# A nanobody interface on a PadR family regulator

The binder covers a largely helical surface of a PadR family transcriptional regulator from Salisediminibacterium, where hydrophobic side chains lie among charged ones beside an N-terminal loop. All structures and effects described here are computational predictions for the interface, not measurements.

Target sequence: MTRFQQGRHTSAFILLLLNDGPAYGGQLLSRLDDELPWNPIDSPSLYRTLKQLEEAGDVTSEWVQAGDDRPVKWYRLTETGRSTLQAFHEDIRLRAMNLRYFLDKYEQQKEDPE

Starting nanobody (VHH): QVQLQESGGGLEQPGGSLRLSCATSGVTSNINLVGWYRQAPGKQRELVATFVSGDRPFYADFVEGRFTISRDNAKNTVYLQMNGLRPEDTAVYYCHALIDDEEVGGEVHYWGQGTQVTVSS

Predicted starting complex, target first:
Amino acid sequence: MTRFQQGRHTSAFILLLLNDGPAYGGQLLSRLDDELPWNPIDSPSLYRTLKQLEEAGDVTSEWVQAGDDRPVKWYRLTETGRSTLQAFHEDIRLRAMNLRYFLDKYEQQKEDPE
Amino acid sequence: QVQLQESGGGLEQPGGSLRLSCATSGVTSNINLVGWYRQAPGKQRELVATFVSGDRPFYADFVEGRFTISRDNAKNTVYLQMNGLRPEDTAVYYCHALIDDEEVGGEVHYWGQGTQVTVSS
Repeated sequence: MTRFQQGRHTSAFILLLLNDGPAYGGQLLSRLDDELPWNPIDSPSLYRTLKQLEEAGDVTSEWVQAGDDRPVKWYRLTETGRSTLQAFHEDIRLRAMNLRYFLDKYEQQKEDPE
Repeated sequence: QVQLQESGGGLEQPGGSLRLSCATSGVTSNINLVGWYRQAPGKQRELVATFVSGDRPFYADFVEGRFTISRDNAKNTVYLQMNGLRPEDTAVYYCHALIDDEEVGGEVHYWGQGTQVTVSS
């Protein structure tokens, strides 16, 4: 593991995507790959986190079979999951403010060298 | 090893108060969230309160100003002051932490063993 893998916010992103509606793990992983500018979340991390979120009551799951396909496990955000998502929103908002400060300060220093 | 140890649960009357404590140990990385969940009989676990970045408290809507989360960093302890208790607050209360874990390559959810709060009807 590299030092830059910390702060992936895997729980937060899963809850954010499920706020749009139920999904199975493959859909979630595909959306993360498509929608994040760069996706640090791999398949083992996704499924480990889904298990942890279900244990916390933030999501529920059910097996769904459609036609002759093998059943897939669908996940759904719960009411406590919406509350947890709000907590993540506040946490990430605060972190983003600090990261924005860093970037602005760095760019200002490049424009005003000593 | 990260360990979370709750205490302070008990039996109370409606309108009463309890203070829960969670001693934390073995934490060597950033704590992203630390706080409290609860699980009533026959229900799923639910968030009650947590600290987010900047030691900012967040409360679930059902708390309605009745509970206050606090911490004493010198004692590595997180508290939940519970006032105006109602029968629907009856649950096992769990200390919870979301902590970066370099061995796992991500964030890990940690739980205490739980402490029972019972509010008689």

Numbering is sequential along each chain and follows no antibody scheme. Every edit is in the binder, and each variant is compared with the baseline, the best design up to that point.

## CDR1, CDR2 and the helix they face

The first variant combines arginine in place of Val52, asparagine in place of Ser53 and isoleucine in place of Phe58 in CDR2 with proline in place of Leu98 in CDR3. Predicted affinity is far lower. In the baseline, Val52, Phe58 and Leu98 cover a patch around target Ala87 and Phe88, while Ser53 hydrogen-bonds to target Asp91 and Arg95. The variant cannot be placed reliably on the target, and no single edit can be blamed.

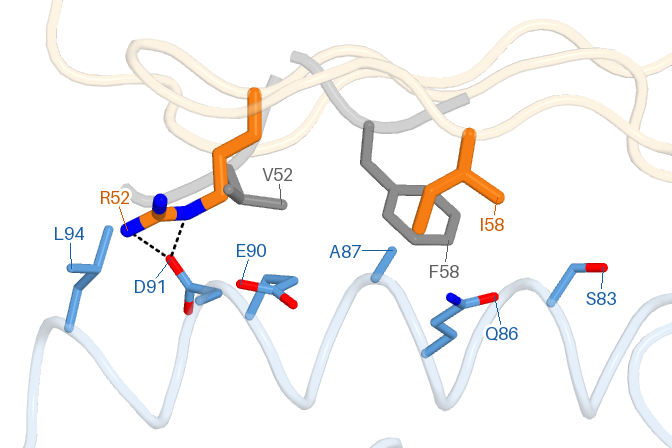
Arginine in place of Val52 and isoleucine in place of Phe58 near target Ala87 and Asp91, with old side chains gray, new ones orange and target residues blue. Only one of the repeated predictions is pictured each time, with dashes for its possible hydrogen bonds; the text goes by what most predictions agree on, which may be fewer bonds.

Arginine in place of Ser53, alone, scores far below the baseline. Serine fits against target Asp91, Leu94 and Arg95, whereas arginine yields no dependable binding geometry. A long cation may be poorly tolerated beside target Arg95.

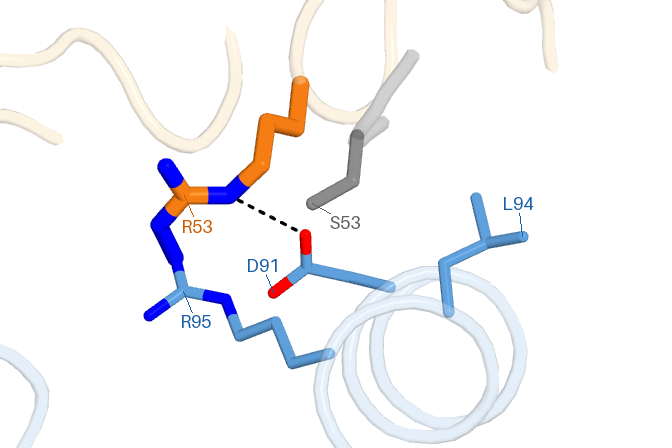
Arginine in place of Ser53, with target Asp91, Leu94 and Arg95.

Serine in place of Asn32 (CDR1), methionine in place of Arg56, tyrosine in place of Phe58 (both CDR2) and threonine in place of Asp100 (CDR3) are together predicted to be very harmful. Baseline Asn32 hydrogen-bonds to target Arg95, and Arg56 forms a salt bridge with target Glu90 that methionine cannot make. The new complex is too uncertain to show which change matters.

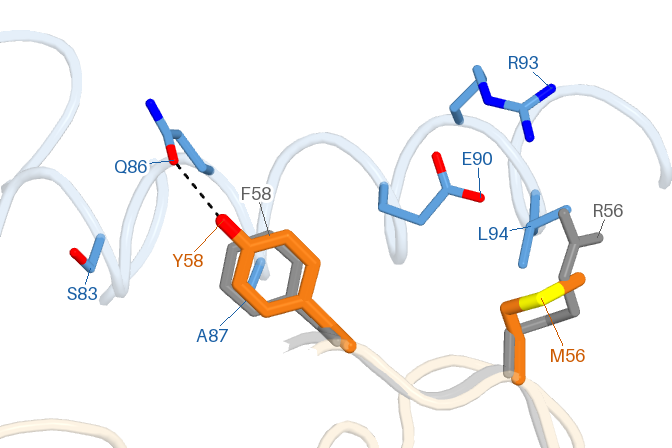
Tyrosine in place of Phe58 and methionine in place of Arg56, with target Gln86, Ala87 and Glu90.

With aspartate in place of Asn30 in CDR1, predicted binding is essentially unchanged. Neither residue touches the target consistently, and a hydrogen bond from binder Glu102 to target Gln6 disappears at no evident cost. The starting design remains the baseline.

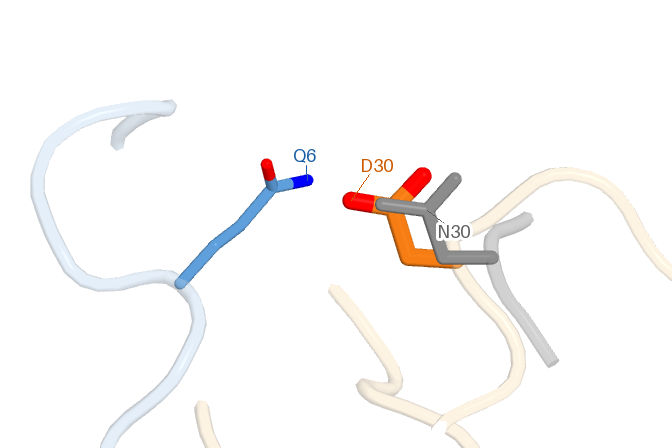
Aspartate in place of Asn30, with target Gln6.

Tyrosine in place of Ser53 has a positive predicted effect and is carried forward. The backbone bond to target Asp91 persists, while serine's side-chain bonds give way to a ring that lies against target Asp91, Leu94 and Arg95 and a hydrogen bond to target Asn98. The gain may come from this broader contact or from new bonds between binder Glu107 and target Ser11.

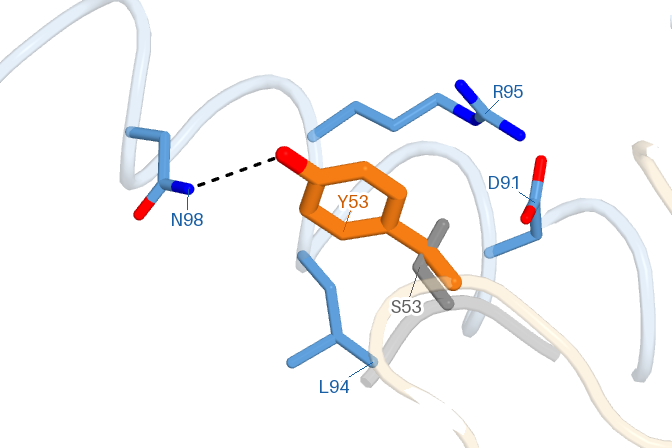
Tyrosine in place of Ser53, with target Asp91, Leu94, Arg95 and Asn98.

## CDR3, the target's N-terminus and the CDR2 edge

Threonine in place of Glu107 in CDR3 greatly reduces predicted binding. Glutamate hydrogen-bonds to the backbone and side chain of target Ser11, near the start of a helix, where negative charge is generally favorable. Threonine only rests against target Arg8, and new bonds from binder Asn32 and Asp100 to that arginine apparently do not compensate.

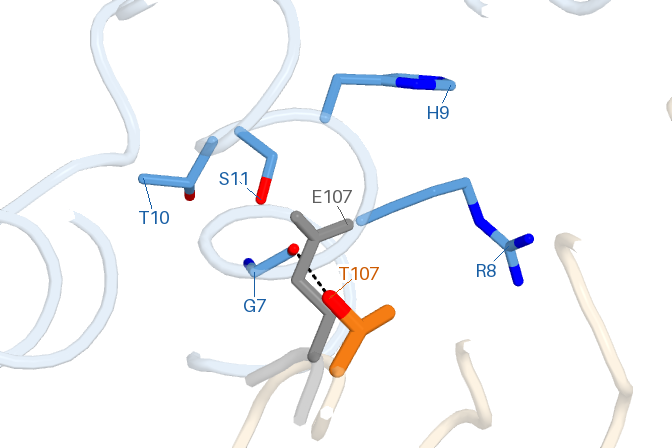
Threonine in place of Glu107, with target Arg8, His9, Thr10 and Ser11.

Predicted affinity is lower with asparagine in place of Phe58. The ring covers target Gln86 and Ala87, but the smaller, polar side chain reaches only the alanine, suggesting a loss of useful packing.

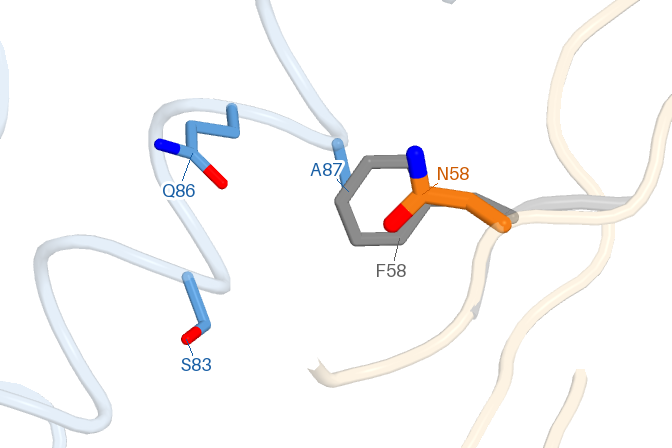
Asparagine in place of Phe58, with target Ser83, Gln86 and Ala87.

Aspartate in place of Glu107 scores about level with the baseline and is not adopted here. The shorter acid keeps the bonds to target Ser11, gives up packing along target His9 to Ser11, and adds a backbone bond to target Arg48. The retained carboxylate probably explains why it fares better than threonine.

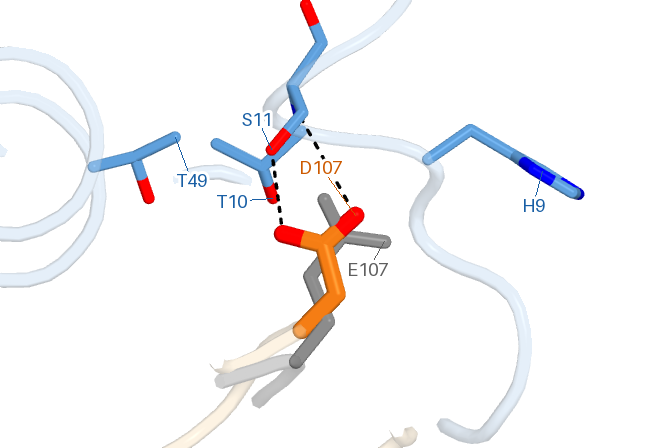
Aspartate in place of Glu107, with target His9, Thr10 and Ser11.

Methionine in place of Val34 in CDR1 comes with glutamate in place of Asp100, arginine in place of Gly105 and asparagine in place of Val108 in CDR3. Predicted binding is improved, and all four enter the baseline. Where Asp100 only grazes the target, Glu100 bonds to the backbone of target Arg8 and His9. Arg105 adds a salt bridge to target Asp42, and Asn108 replaces valine's marginal contact with a hydrogen bond to target Arg48. Position 34 makes no stable contact either way. Elsewhere, binder Glu102 pairs with target Arg8, and binder Tyr53 loses its bond to target Asn98. The richer polar network plausibly helps, although the credit belongs to the group.

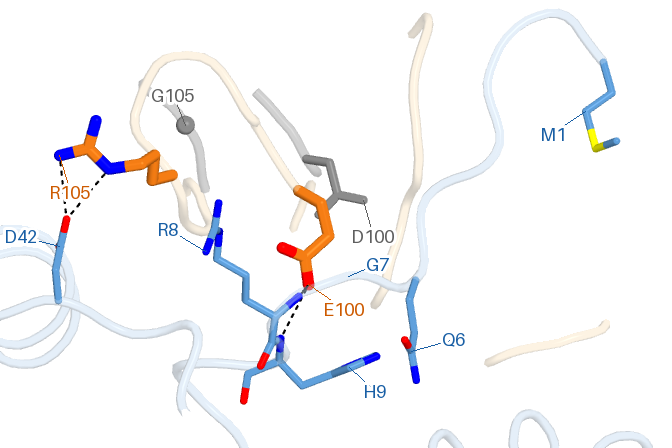
Arginine in place of Gly105 and glutamate in place of Asp100, with target Arg8, His9 and Asp42.

Glutamine in place of Glu102 in CDR3 is predicted to be harmless but brings no gain, so glutamate stays. The salt bridge to target Arg8 gives way to a glancing contact with target Gln5, which suggests that this bridge contributes little.

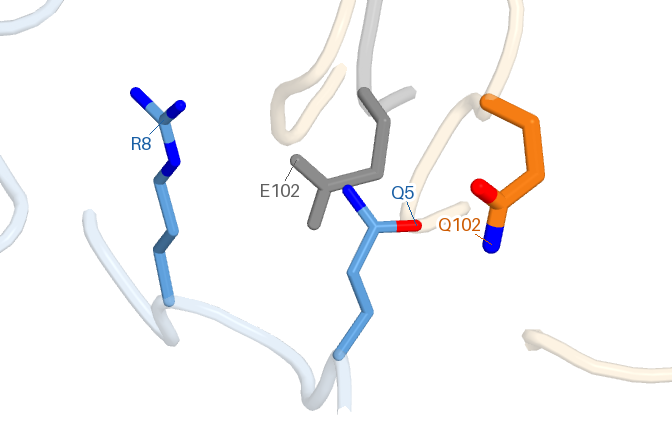
Glutamine in place of Glu102, with target Gln5 and Arg8.

A variant with aspartate in place of Asn32, serine in place of Tyr53, glycine in place of Arg105 and aspartate in place of His109 scores far below the baseline. No trustworthy complex emerges. In the baseline, Asn32 bonds to target Arg95, and His109 in CDR3 engages target Ser11 and Gln52. The added acids may disturb these sites, but their effects cannot be separated from the reversions.

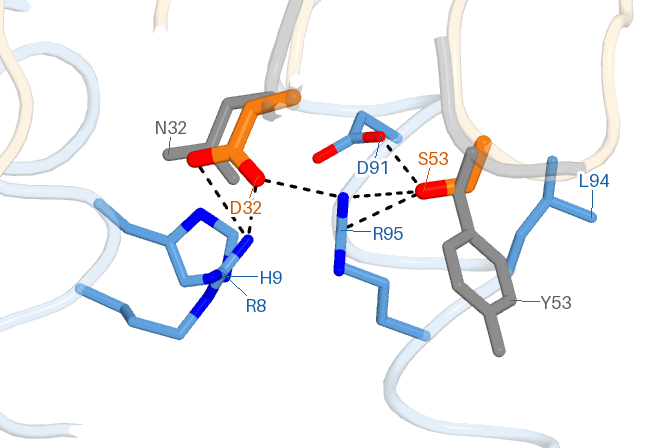
Serine in place of Tyr53 and aspartate in place of Asn32, with target Asp91, Leu94 and Arg95.

On the current baseline, aspartate in place of Glu107 gives higher predicted affinity and is retained. Both acids bond to target Thr10, Ser11 and Arg48, but packing shifts from target His9 toward Ser11, and binder His109 gains a backbone bond to target Gln52. Because the same edit is neutral on the earlier baseline, the shorter side chain may suit the remodelled CDR3.

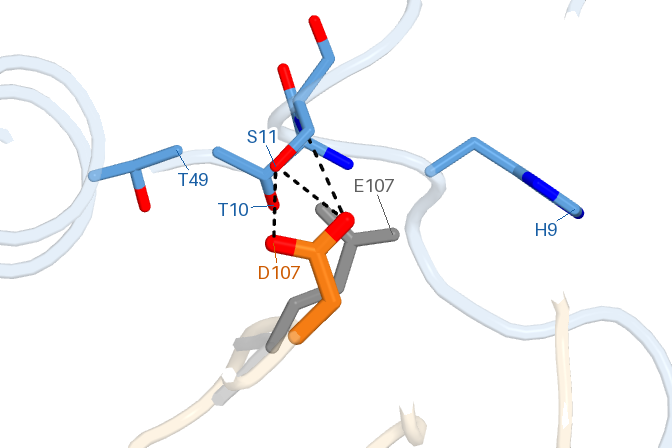
Aspartate in place of Glu107, with target Thr10, Ser11 and Thr49.

## The patch around target Ala87 and Phe88

The predicted effect of tyrosine in place of Phe58 is negative. The ring still covers target Gln86 and Ala87 and adds a hydrogen bond to the glutamine, so the contacts do not explain the decline.

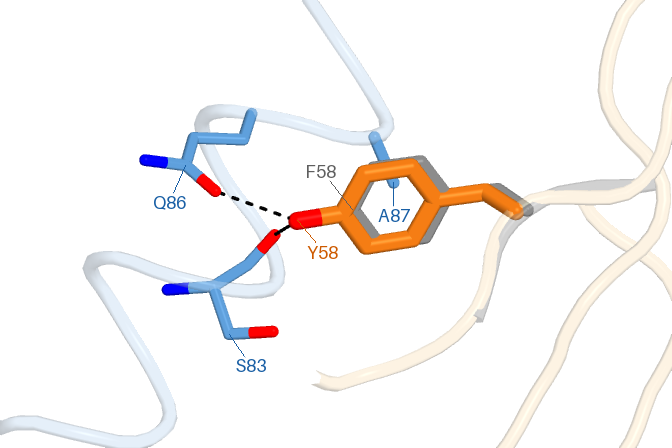
Tyrosine in place of Phe58, with target Ser83, Gln86 and Ala87.

Aspartate in place of Asn32, serine in place of Tyr53, arginine in place of Phe58 and methionine in place of Glu102 together sharply reduce predicted binding. The binder's position becomes uncertain, leaving the new contacts unknown. Putting a charge where phenylalanine covers target Ala87 is one possible cause among several.

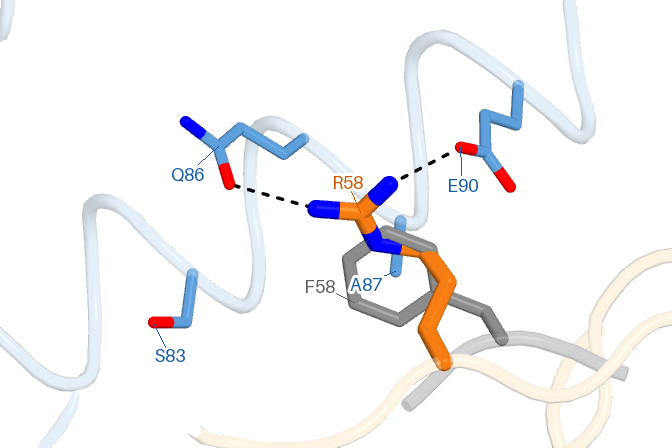
Arginine in place of Phe58, with target Gln86, Ala87 and Glu90.

Tryptophan in place of Leu33 in CDR1 is predicted to be very harmful. Leucine touches only target Phe88, while tryptophan also reaches target Thr84 and Ala87 and bonds to target Asp91. However, hydrogen bonds from binder Ile31, Tyr37 and Glu100 to target Arg95, Asp58 and His9, respectively, are lost. Despite some gains elsewhere, the bulky ring may shift how the binder sits.

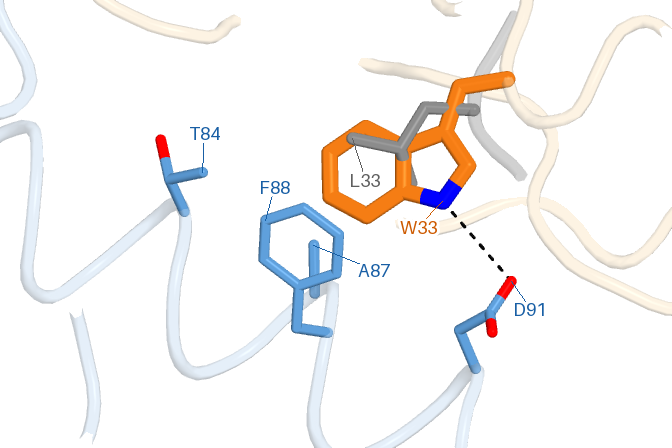
Tryptophan in place of Leu33, with target Thr84, Ala87, Phe88 and Asp91.

## The sites at target Asp91 and Asp42

Serine in place of Tyr53, alone, leaves predicted binding about the same, and tyrosine stays. Serine recovers its side-chain bonds to target Asp91 and Arg95, perhaps offsetting the lost ring. Tyrosine's earlier advantage thus seems to depend on context, and its bond to target Asn98 is already absent from this baseline.

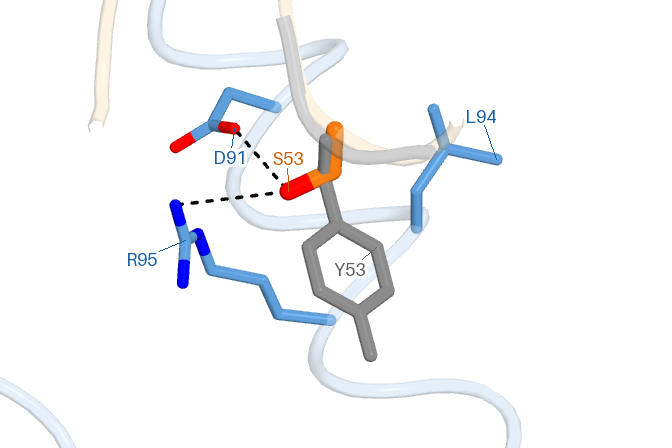
Serine in place of Tyr53, with target Asp91, Leu94 and Arg95.

Glycine in place of Arg105 has a neutral predicted effect, so the baseline stands. The salt bridge to target Asp42 is lost, but so is a close approach to the positive charge of target Arg8, and the two may cancel. Backbone bonds to target Arg8 and Ser45 survive.

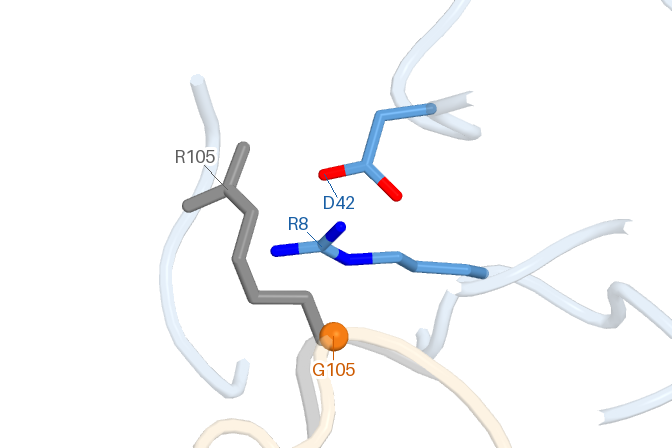
Glycine in place of Arg105, with target Arg8 and Asp42.

## The interface as a whole

The best design scores far above the start. It carries methionine in place of Val34, tyrosine in place of Ser53, glutamate in place of Asp100, arginine in place of Gly105, aspartate in place of Glu107 and asparagine in place of Val108.

Final sequence: QVQLQESGGGLEQPGGSLRLSCATSGVTSNINLMGWYRQAPGKQRELVATFVYGDRPFYADFVEGRFTISRDNAKNTVYLQMNGLRPEDTAVYYCHALIEDEEVRGDNHYWGQGTQVTVSS

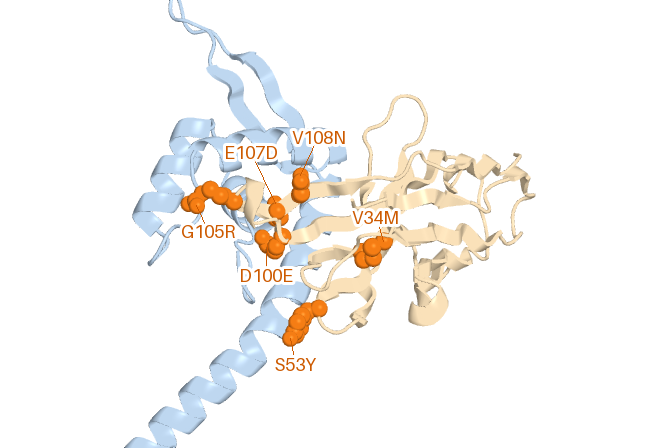
The final complex, with the target pale blue, the binder pale orange and side chains that differ from the start as orange spheres.

The predictions favor a binder that pairs a polar CDR3 with closely fitted hydrophobic packing. Binder position 107 calls for a carboxylate facing target Thr10 and Ser11, preferably aspartate in the final loop. Phenylalanine at 58 and leucine at 33 suit the patch around target Ala87 and Phe88. Binder Glu100 and Asn108 belong to a favorable group of edits, and binder Asn32 and His109 supply hydrogen bonds in both the starting and final designs, though none is tested alone.

In the later designs, binder position 53 accepts tyrosine or serine, 102 glutamate or glutamine, and 105 arginine or glycine. The predictions disfavor arginine at 53, threonine at 107, asparagine or tyrosine at 58 and tryptophan at 33, even where the new side chain adds contacts.